# Editing a minibinder against a YdhG-like protein

The target is a YdhG-like domain-containing protein from Hyphomonadaceae: MPLPKAVAGYFDKLEGPMKAVAIRLSEAVYERGPHLKATYAWGQPCWIGNERVVSIMAHARHCNLQLWSGARMAEQYFGRIEGSGKMLRHVKVRSPDEIDDELIDIIDRAIQLDQDAPVRVR

The starting design is a 67-residue minibinder: MITEEEFKKKMGITKEEFKEIAVKSGVVKEENFEEGYEEFLDMLEDATDEEELETLKEFVKEAAEKN

Here is the predicted structure of the unmutated complex.
């Protein structure tokens, strides 16, 4: 599936090991949520369903899978979901190996929350 | 919730300076700035380690340089 040019450009400009991690994360997001629309905002790729679901930020030595419903999920994944934003939380990913079954479950849960119980609905 | 004072401490610029950068660089349209600012604050609150904060600072610096 083609990504919007700005989103593809983000990944193309990355260098080093974090490029591979970021690309693998984006593939996992697409595999689990092919209905999500990829957009580019605030210098990062973002996937939208009914609301913003996940985004990816590459940092110097890890990538973050950012979870825009993360505050509602964090207790279910003890220690795996980090951060202190109001709604936003993240999972740090340092290598492709860390894209494991639990991370996939986290992506699925984020997608399910967007589908079943967005905050603004009931 | 990050206050404007906390924003300035973390980012090294005021909210108004940030707005000028974001609008002039085309990152956000002026009419959408307040909503965008709330999104950025959530990202800033979540940036709990140094690398994450540095990434946000670098984004703003690069946006300022593209004017």
């Amino acid at each position: 599936m083609p990504l919007p040019k700005a989103v593809a450009g983000y990944f193309d400009k990355l260098e080093g090991p974090m490029k591979a991690v970021a690309i693998r994360l984006s593939e996992a997001v697409y595999e689990r949520g092919p209905h999500l629309k990829a957009t580019y905002a605030w210098g990062q790729p973002c996937w939208i369903g009914n609301e913003r679901v996940v985004s990816i930020m590459a940092h110097a030595r890890h990538c973050n899978l950012q979870l825009w419903s993360g505050a509602r999920m964090a207790e279910q994944y003890f220690g795996r979901i980090e951060g202190s934003g109001k709604m936003l939380r993240h999972v740090k990913v340092r290598s492709p190996d860390e894209i494991d079954d639990e991370l996939i479950d986290i992506i699925d849960r984020a997608i399910q929350l967007d589908q079943d119980a967005p905050v603004r609905v009931r | 919730m990050i206050t404007e004072e906390e924003f300035k401490k973390k980012m090294g610029i005021t909210k108004e300076e940030f707005k000028e950068i974001a609008v002039k660089s085309g990152v956000v349209k002026e009419e959408n700035f307040e909503e965008g600012y709330e999104e950025f604050l959530d990202m800033l609150e979540d940036a709990t380690d140094e690398e994450e904060l540095e990434t946000l600072k670098e984004f703003v610096k690069e946006a300022a340089e593209k004017n």

The binder meets the target mainly through its third and fourth helices. Its F18, V27, F40, M43 and F59 gather around W42, a tryptophan on a target loop. Acidic binder residues face the target's 83–88 loop and a polar patch that includes R61, H62, H90 and K92.

Nothing here is measured in a lab: the structures are predicted, and each effect is judged from the computed interface. Each variant is built on the current lead and compared with it.

## E45Y/E52Q

Binder E45 lies against target G85 and makes a backbone hydrogen bond to S84, while binder E52 hydrogen-bonds to target H62, N64 and H90. The variant scores below the starting design. Y45 keeps the backbone bond but leaves G85, and Q52 gives up H62 and N64. An amide may serve this polar cluster less well than a carboxylate, though either edit could be responsible.

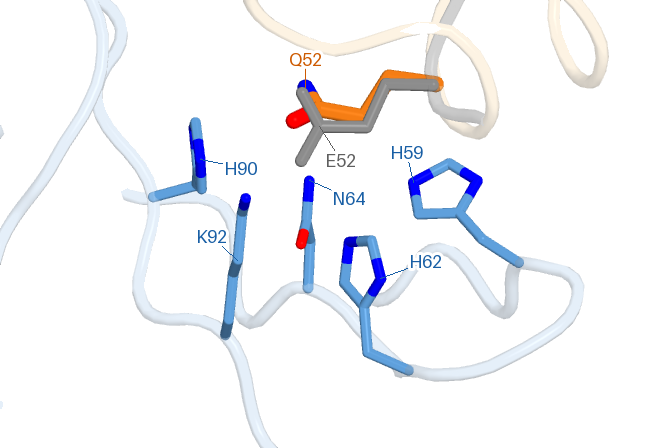
E52Q beside target H59, H62, N64 and H90, with the old side chain gray, the new one orange and target residues blue. In every panel, a dashed line is a polar contact in that particular model; the text goes by what most predictions agree on, which may be fewer bonds.

## D46E/E51Q

Binder D46 hydrogen-bonds to target H90 and the S84 backbone, and binder E51 forms a salt bridge with target R61. Predicted binding is much weaker. The longer E46 keeps H90 but trades S84 for G85, neutral Q51 loses the salt bridge, and binder D42 loses its hydrogen bonds to the target's 86–88 backbone. Both reach and charge may matter.

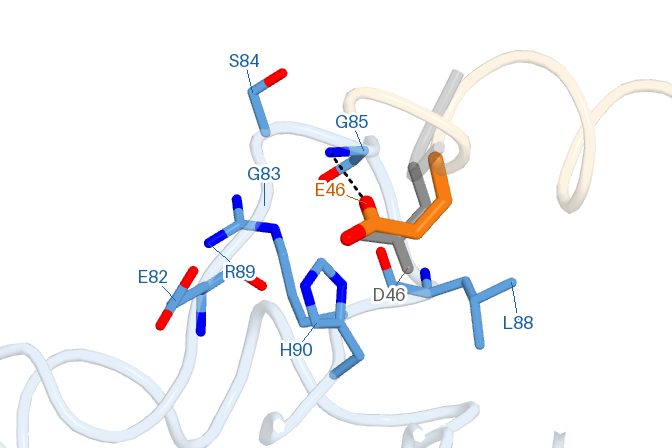
D46E with target S84, G85, L88 and H90.

## E52R/F59Y

Binder E52 sits among the target histidines, and binder F59 rests on target W42 and G43. This variant scores far below the current lead and has no reliable placement. A long, positive side chain at binder position 52 plausibly clashes with a site full of hydrogen-bond donors, but the tyrosine's share is unknown.

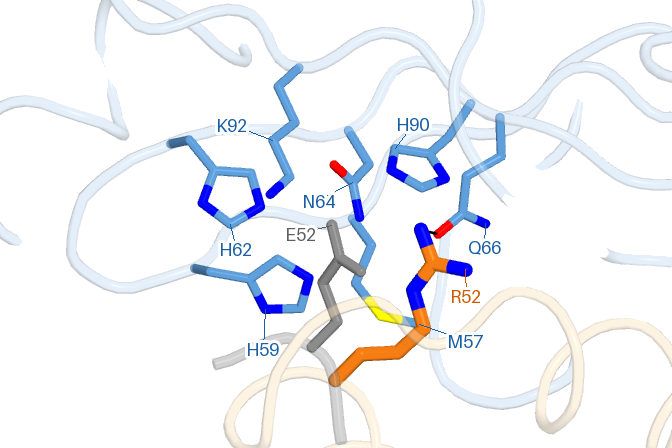
E52R near target H59, H62, N64 and H90.

## Y37V/F40Y/D42N

Binder Y37 has no steady target contact, F40 touches target W42, and binder D42 hydrogen-bonds to the backbone of target K86, M87 and L88. The variant is predicted to bind far worse. The model cannot settle on a complex, so the contacts offer no explanation.

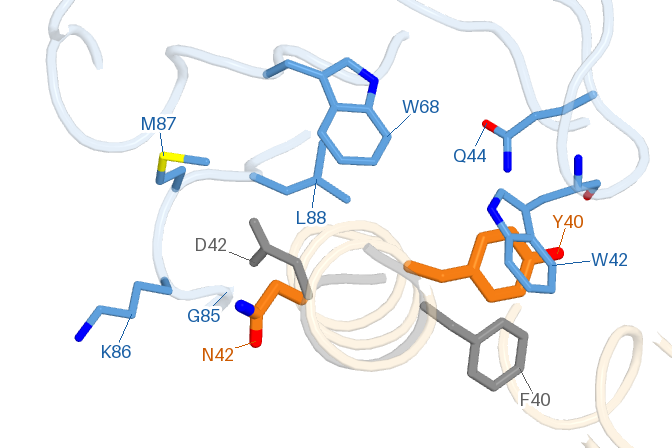
D42N and F40Y, overlaid on the earlier design's pose, with target W42, K86, M87 and L88.

## E35D/A47V

Neither binder E35, in the third helix, nor A47, in the following loop, touches the target consistently. The variant scores above the starting design and becomes the current lead. The new residues stay off the target too, but binder T48 now hydrogen-bonds to target H90 and K92, while D46 packs less against H90. The branched valine may reshape the loop, although its effect is not separated from that of E35D.

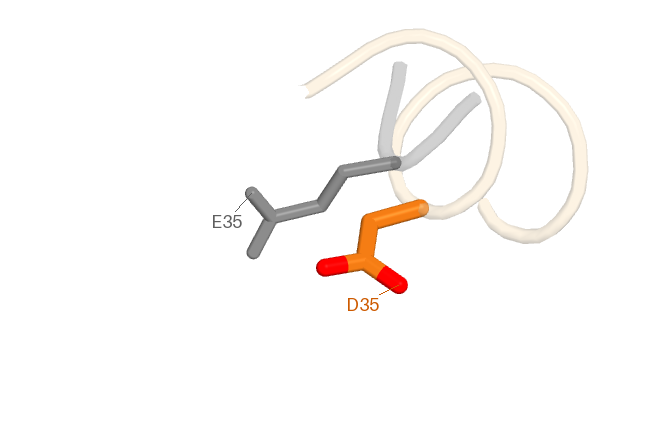
E35D, with no target residue close enough to be drawn.

## D46Q/F59M

Binder D46 contacts target S84, L88, R89 and H90, and F59 covers target W42 and G43. Predicted binding falls steeply. Q46 still bonds to H90 but loses S84 and R89, whereas M59 keeps the phenylalanine's partners. The visible losses point toward position 46, without excluding a cost from removing the ring.

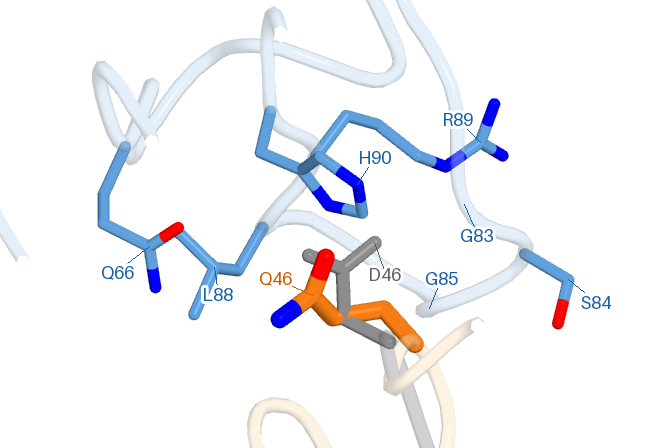
D46Q among target S84, L88, R89 and H90.

## F18I/D35E/D42Y

Binder F18, in the second helix, touches target W42, D35 has no steady partner, and binder D42 holds the target's 86–88 backbone. The variant is predicted to bind better and takes over as the current lead, carrying A47V with it.

I18 still touches the tryptophan. Y42 gives up the backbone bonds and lies against target W68, M87 and V121, and the restored E35 now reaches target R52 and R122. Binder A22 and the G36 backbone also engage target W42, while the bonds to S84 disappear. Broader hydrophobic burial and a new salt bridge to target R52 probably outweigh the lost hydrogen bonds, but no single edit can take the credit.

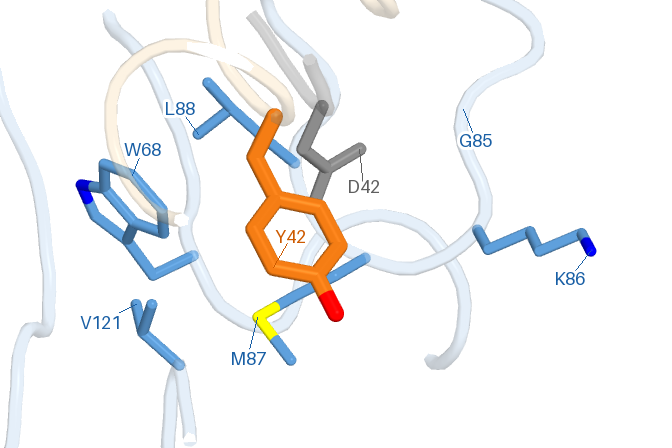
D42Y with target W68, K86, M87, L88 and V121.

## F40M/E52I

Binder F40 lines the pocket for target W42, and binder E52 bonds to target H62, N64 and H90. The result is far below the current lead. M40 still meets the tryptophan, though binder V27 and G36 lose it. I52 touches only target M57, and since isoleucine has no polar side-chain atoms, the vanished hydrogen bonds are a likely cost.

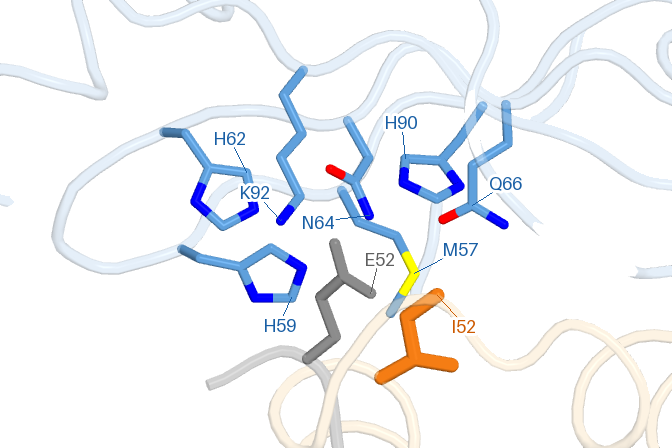
E52I with target M57, H62, N64 and H90.

## E39M/D46N/E52N

Binder E39 pairs with target R52 and packs against W42, W68 and V121, while binder D46 and E52 both bond to target H90. Predicted binding is much weaker, and no dependable pose emerges. Stripping three negative charges from a surface that faces arginines and histidines may be the cause.

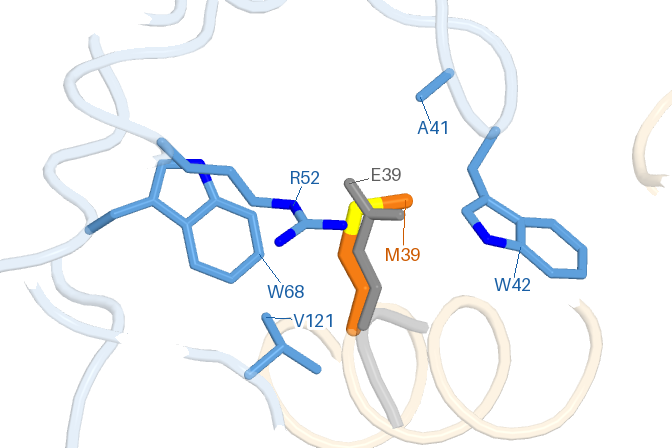
E39M, superimposed on the earlier design's pose, with target W42, R52, W68 and V121.

## E45T/D49E/F59Y

Binder E45 contacts target G85 and the K86 backbone, D49 pairs with target K92, and F59 rests on target W42 and G43. The variant scores below the current lead. E49 keeps the salt bridge and Y59 keeps its partners, but T45 no longer holds the target loop, and binder E52 loses its bond to H90. These lost polar contacts may explain the drop.

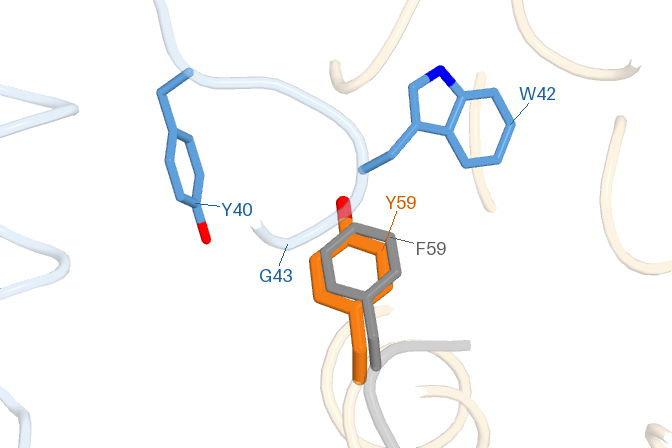
F59Y beside target Y40, W42 and G43.

## V27W/D46V

Binder V27, in a loop, touches target W42, and D46 sits against target L88, R89 and H90. The variant is predicted to bind much worse. V46 retains only L88. W27 adds target A41, but binder G36 and E39 lose target W42, and E35 loses its salt bridge. The bulky ring may crowd the pocket while valine leaves the histidine short of a partner.

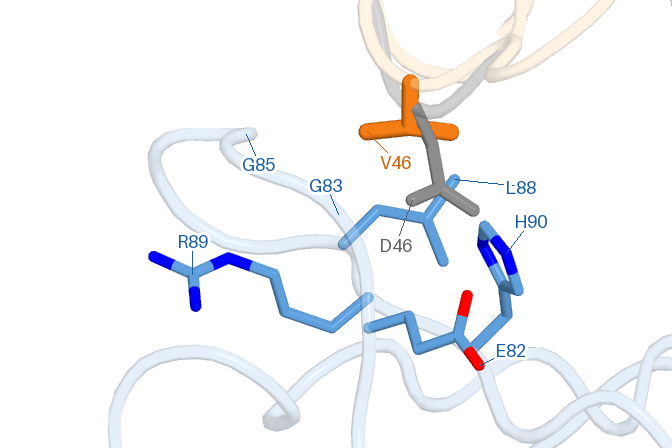
D46V with target L88, R89 and H90.

## E34R/F40M

Binder E34 only grazes target R122, and F40 packs against target W42. Predicted binding is weaker. R34 is just as peripheral, and M40 keeps its contact, but binder V27 and G36 again lose the tryptophan as F33 moves in. The recurrence suggests that methionine rearranges this pocket. The steeper fall with F40M/E52I hints that E52I carried a cost of its own.

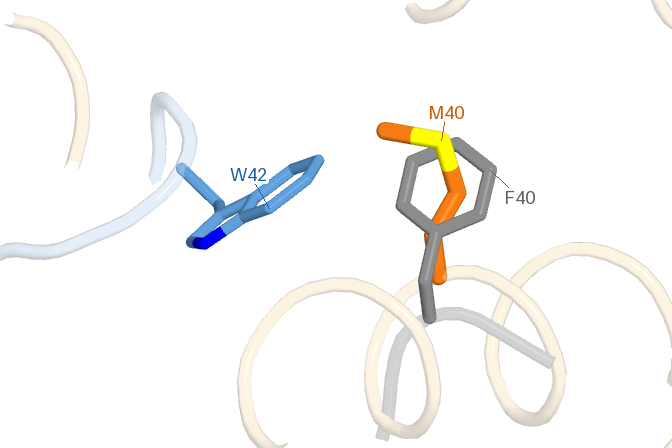
F40M against target W42.

## F40Y/E52D

Binder F40 borders target W42, and binder E52 spans target H62, N64 and H90. This pair scores far below the current lead. D52 keeps the charge and the bonds to H62 and N64 but misses H90, suggesting that length matters as well. Y40 stays on the tryptophan, with a pocket rearrangement much like that seen with methionine, so both edits are suspect.

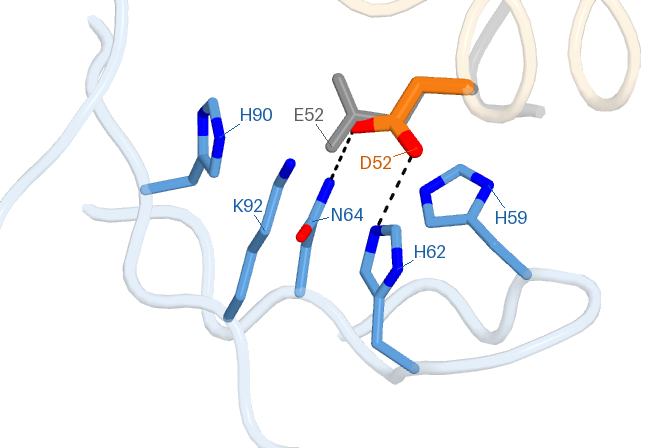
E52D with target H59, H62, N64 and H90.

## G36V/E45Q

Binder G36 makes a backbone hydrogen bond to target W42, and E45 bonds to the backbone of target K86. Predicted binding is far weaker. V36 scarcely reaches the tryptophan, binder E39 and M43 also lose it, and Q45 keeps only G85. Glycine probably leaves room for a close approach that valine obstructs, though the lost K86 bond may contribute.

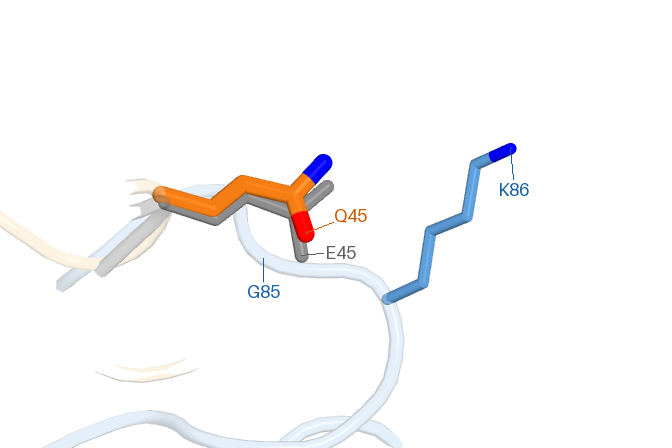
E45Q next to target G85 and K86.

## D46W/T48Y

Binder D46 and T48 both hydrogen-bond to target H90, and T48 also reaches K92. The variant lands far below the current lead, without a trustworthy docking position. Large aromatic rings probably do not fit where these small polar groups sat.

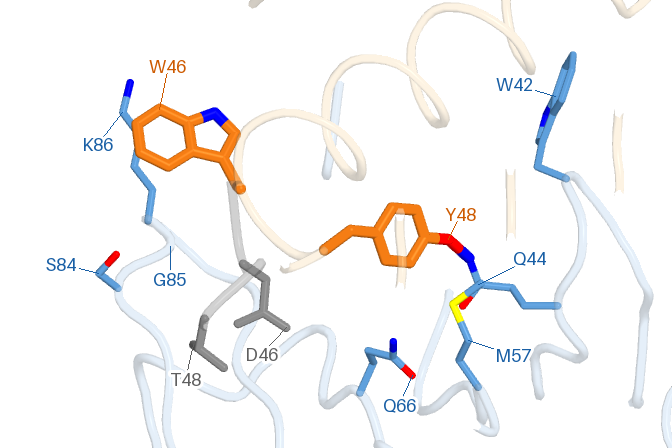
D46W and T48Y, with target W42, Q44, M57, Q66 and S84–K86 drawn.

## Y42D/E51I

Binder Y42 covers target W68, M87 and V121, and E51 pairs with target R61. The variant is predicted to bind much worse. D42 touches only W68 and does not recover its earlier backbone bonds. I51 packs near R61 but cannot form a salt bridge, and binder E35 loses its own to target R52. Weakening both ends of the interface likely accounts for the fall.

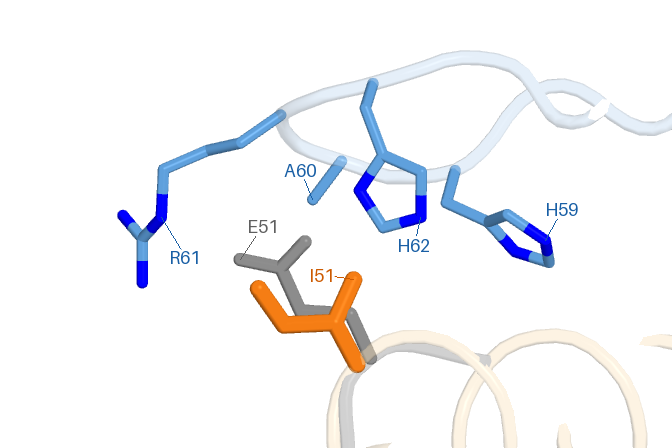
E51I with target H59, A60, R61 and H62.

## Y42E/M43E/T55A

Binder Y42 and M43 cover a largely hydrophobic target surface including W68, M87 and L88, while T55 hydrogen-bonds to target H59. Predicted binding drops sharply, and the complex cannot be placed with confidence. Burying carboxylates on that surface would be costly, and alanine also removes a hydrogen-bonding hydroxyl.

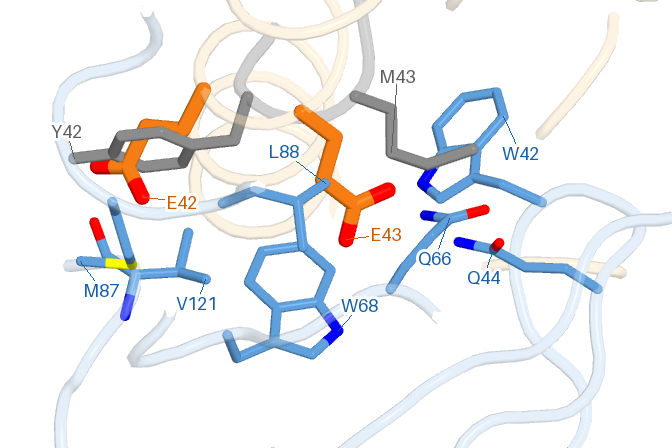
M43E and Y42E, laid onto the earlier design's pose, with target W42, W68, M87 and L88.

## V27I/M43Q/E45G

Binder V27 touches target W42, M43 packs against target W42, Q44, W68 and L88, and E45 holds the target's G85–K86 stretch. The variant scores below the current lead. I27 keeps its contact, but G45 has none that persists. Q43 bonds to target Q44 and Q66 while leaving both tryptophans and L88, and the new bonds apparently fail to make up for the combined losses.

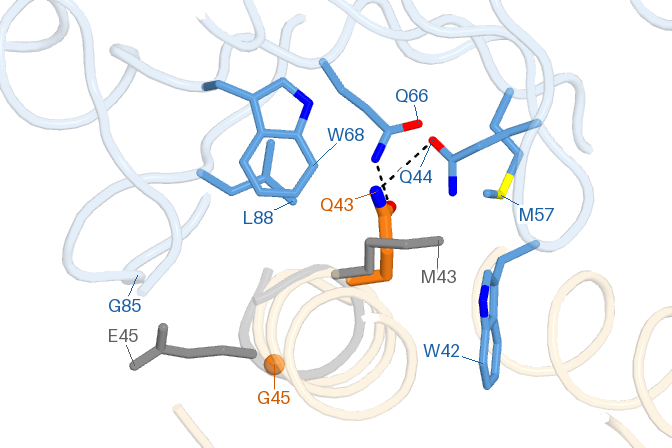
M43Q and E45G with target W42, Q44, Q66, W68, G85 and L88.

## E39Q/E51D/F59M

Binder E39 and E51 form salt bridges with target R52 and R61 respectively, and F59 rests on target W42 and G43. Predicted binding is weaker. D51 preserves its bridge, but Q39 keeps only a neutral hydrogen bond and packing with target R52. M59 shifts toward target M57, and binder I18 and A22 also lose the tryptophan. Reduced charge pairing and a looser pocket are both plausible causes.

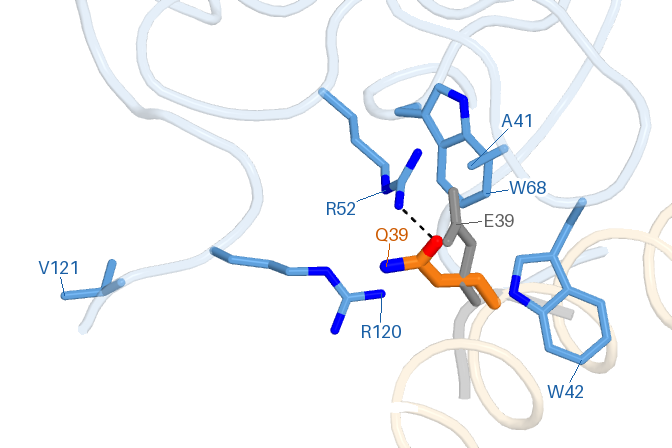
E39Q with target W42, R52, W68 and V121.

## The final design

The best design overall is the F18I/D35E/D42Y variant: MITEEEFKKKMGITKEEIKEIAVKSGVVKEENFEEGYEEFLYMLEDVTDEEELETLKEFVKEAAEKN

Because position 35 returns to glutamate, it differs from the start only by F18I/D42Y/A47V. It scores far above the starting design, and its interface is predicted with confidence.

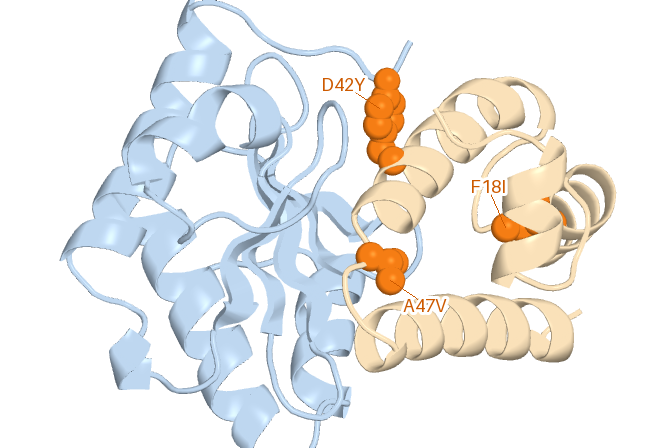
The final complex, with the target pale blue, the binder pale orange and side chains that differ from the start as orange spheres.

## What this target wants

The predictions favor a close hydrophobic pocket around target W42, built from binder I18, A22, V27, F40, M43 and F59, with glycine at 36 leaving room. Next to it, they favor tyrosine at binder position 42 over target W68, M87 and V121.

Around that core, the predictions favor acidic binder residues: E35 and E39 for target R52, E51 for R61, D49 for K92, and E45 for the K86 backbone. The target's histidine patch appears especially selective, preferring binder D46 and E52, supported by the hydroxyls of T48 and T55. Valine at 47 may help indirectly.

Every variant that replaces binder D46 or E52 scores lower, even when the charge is kept. The predictions also argue against added bulk at binder positions 27, 36 and 48, replacing F40 or F59, polar residues at 43, and neutralizing the acids that meet target arginines. Since all edits come in groups, these preferences are inferred from patterns, and none is established for a single residue.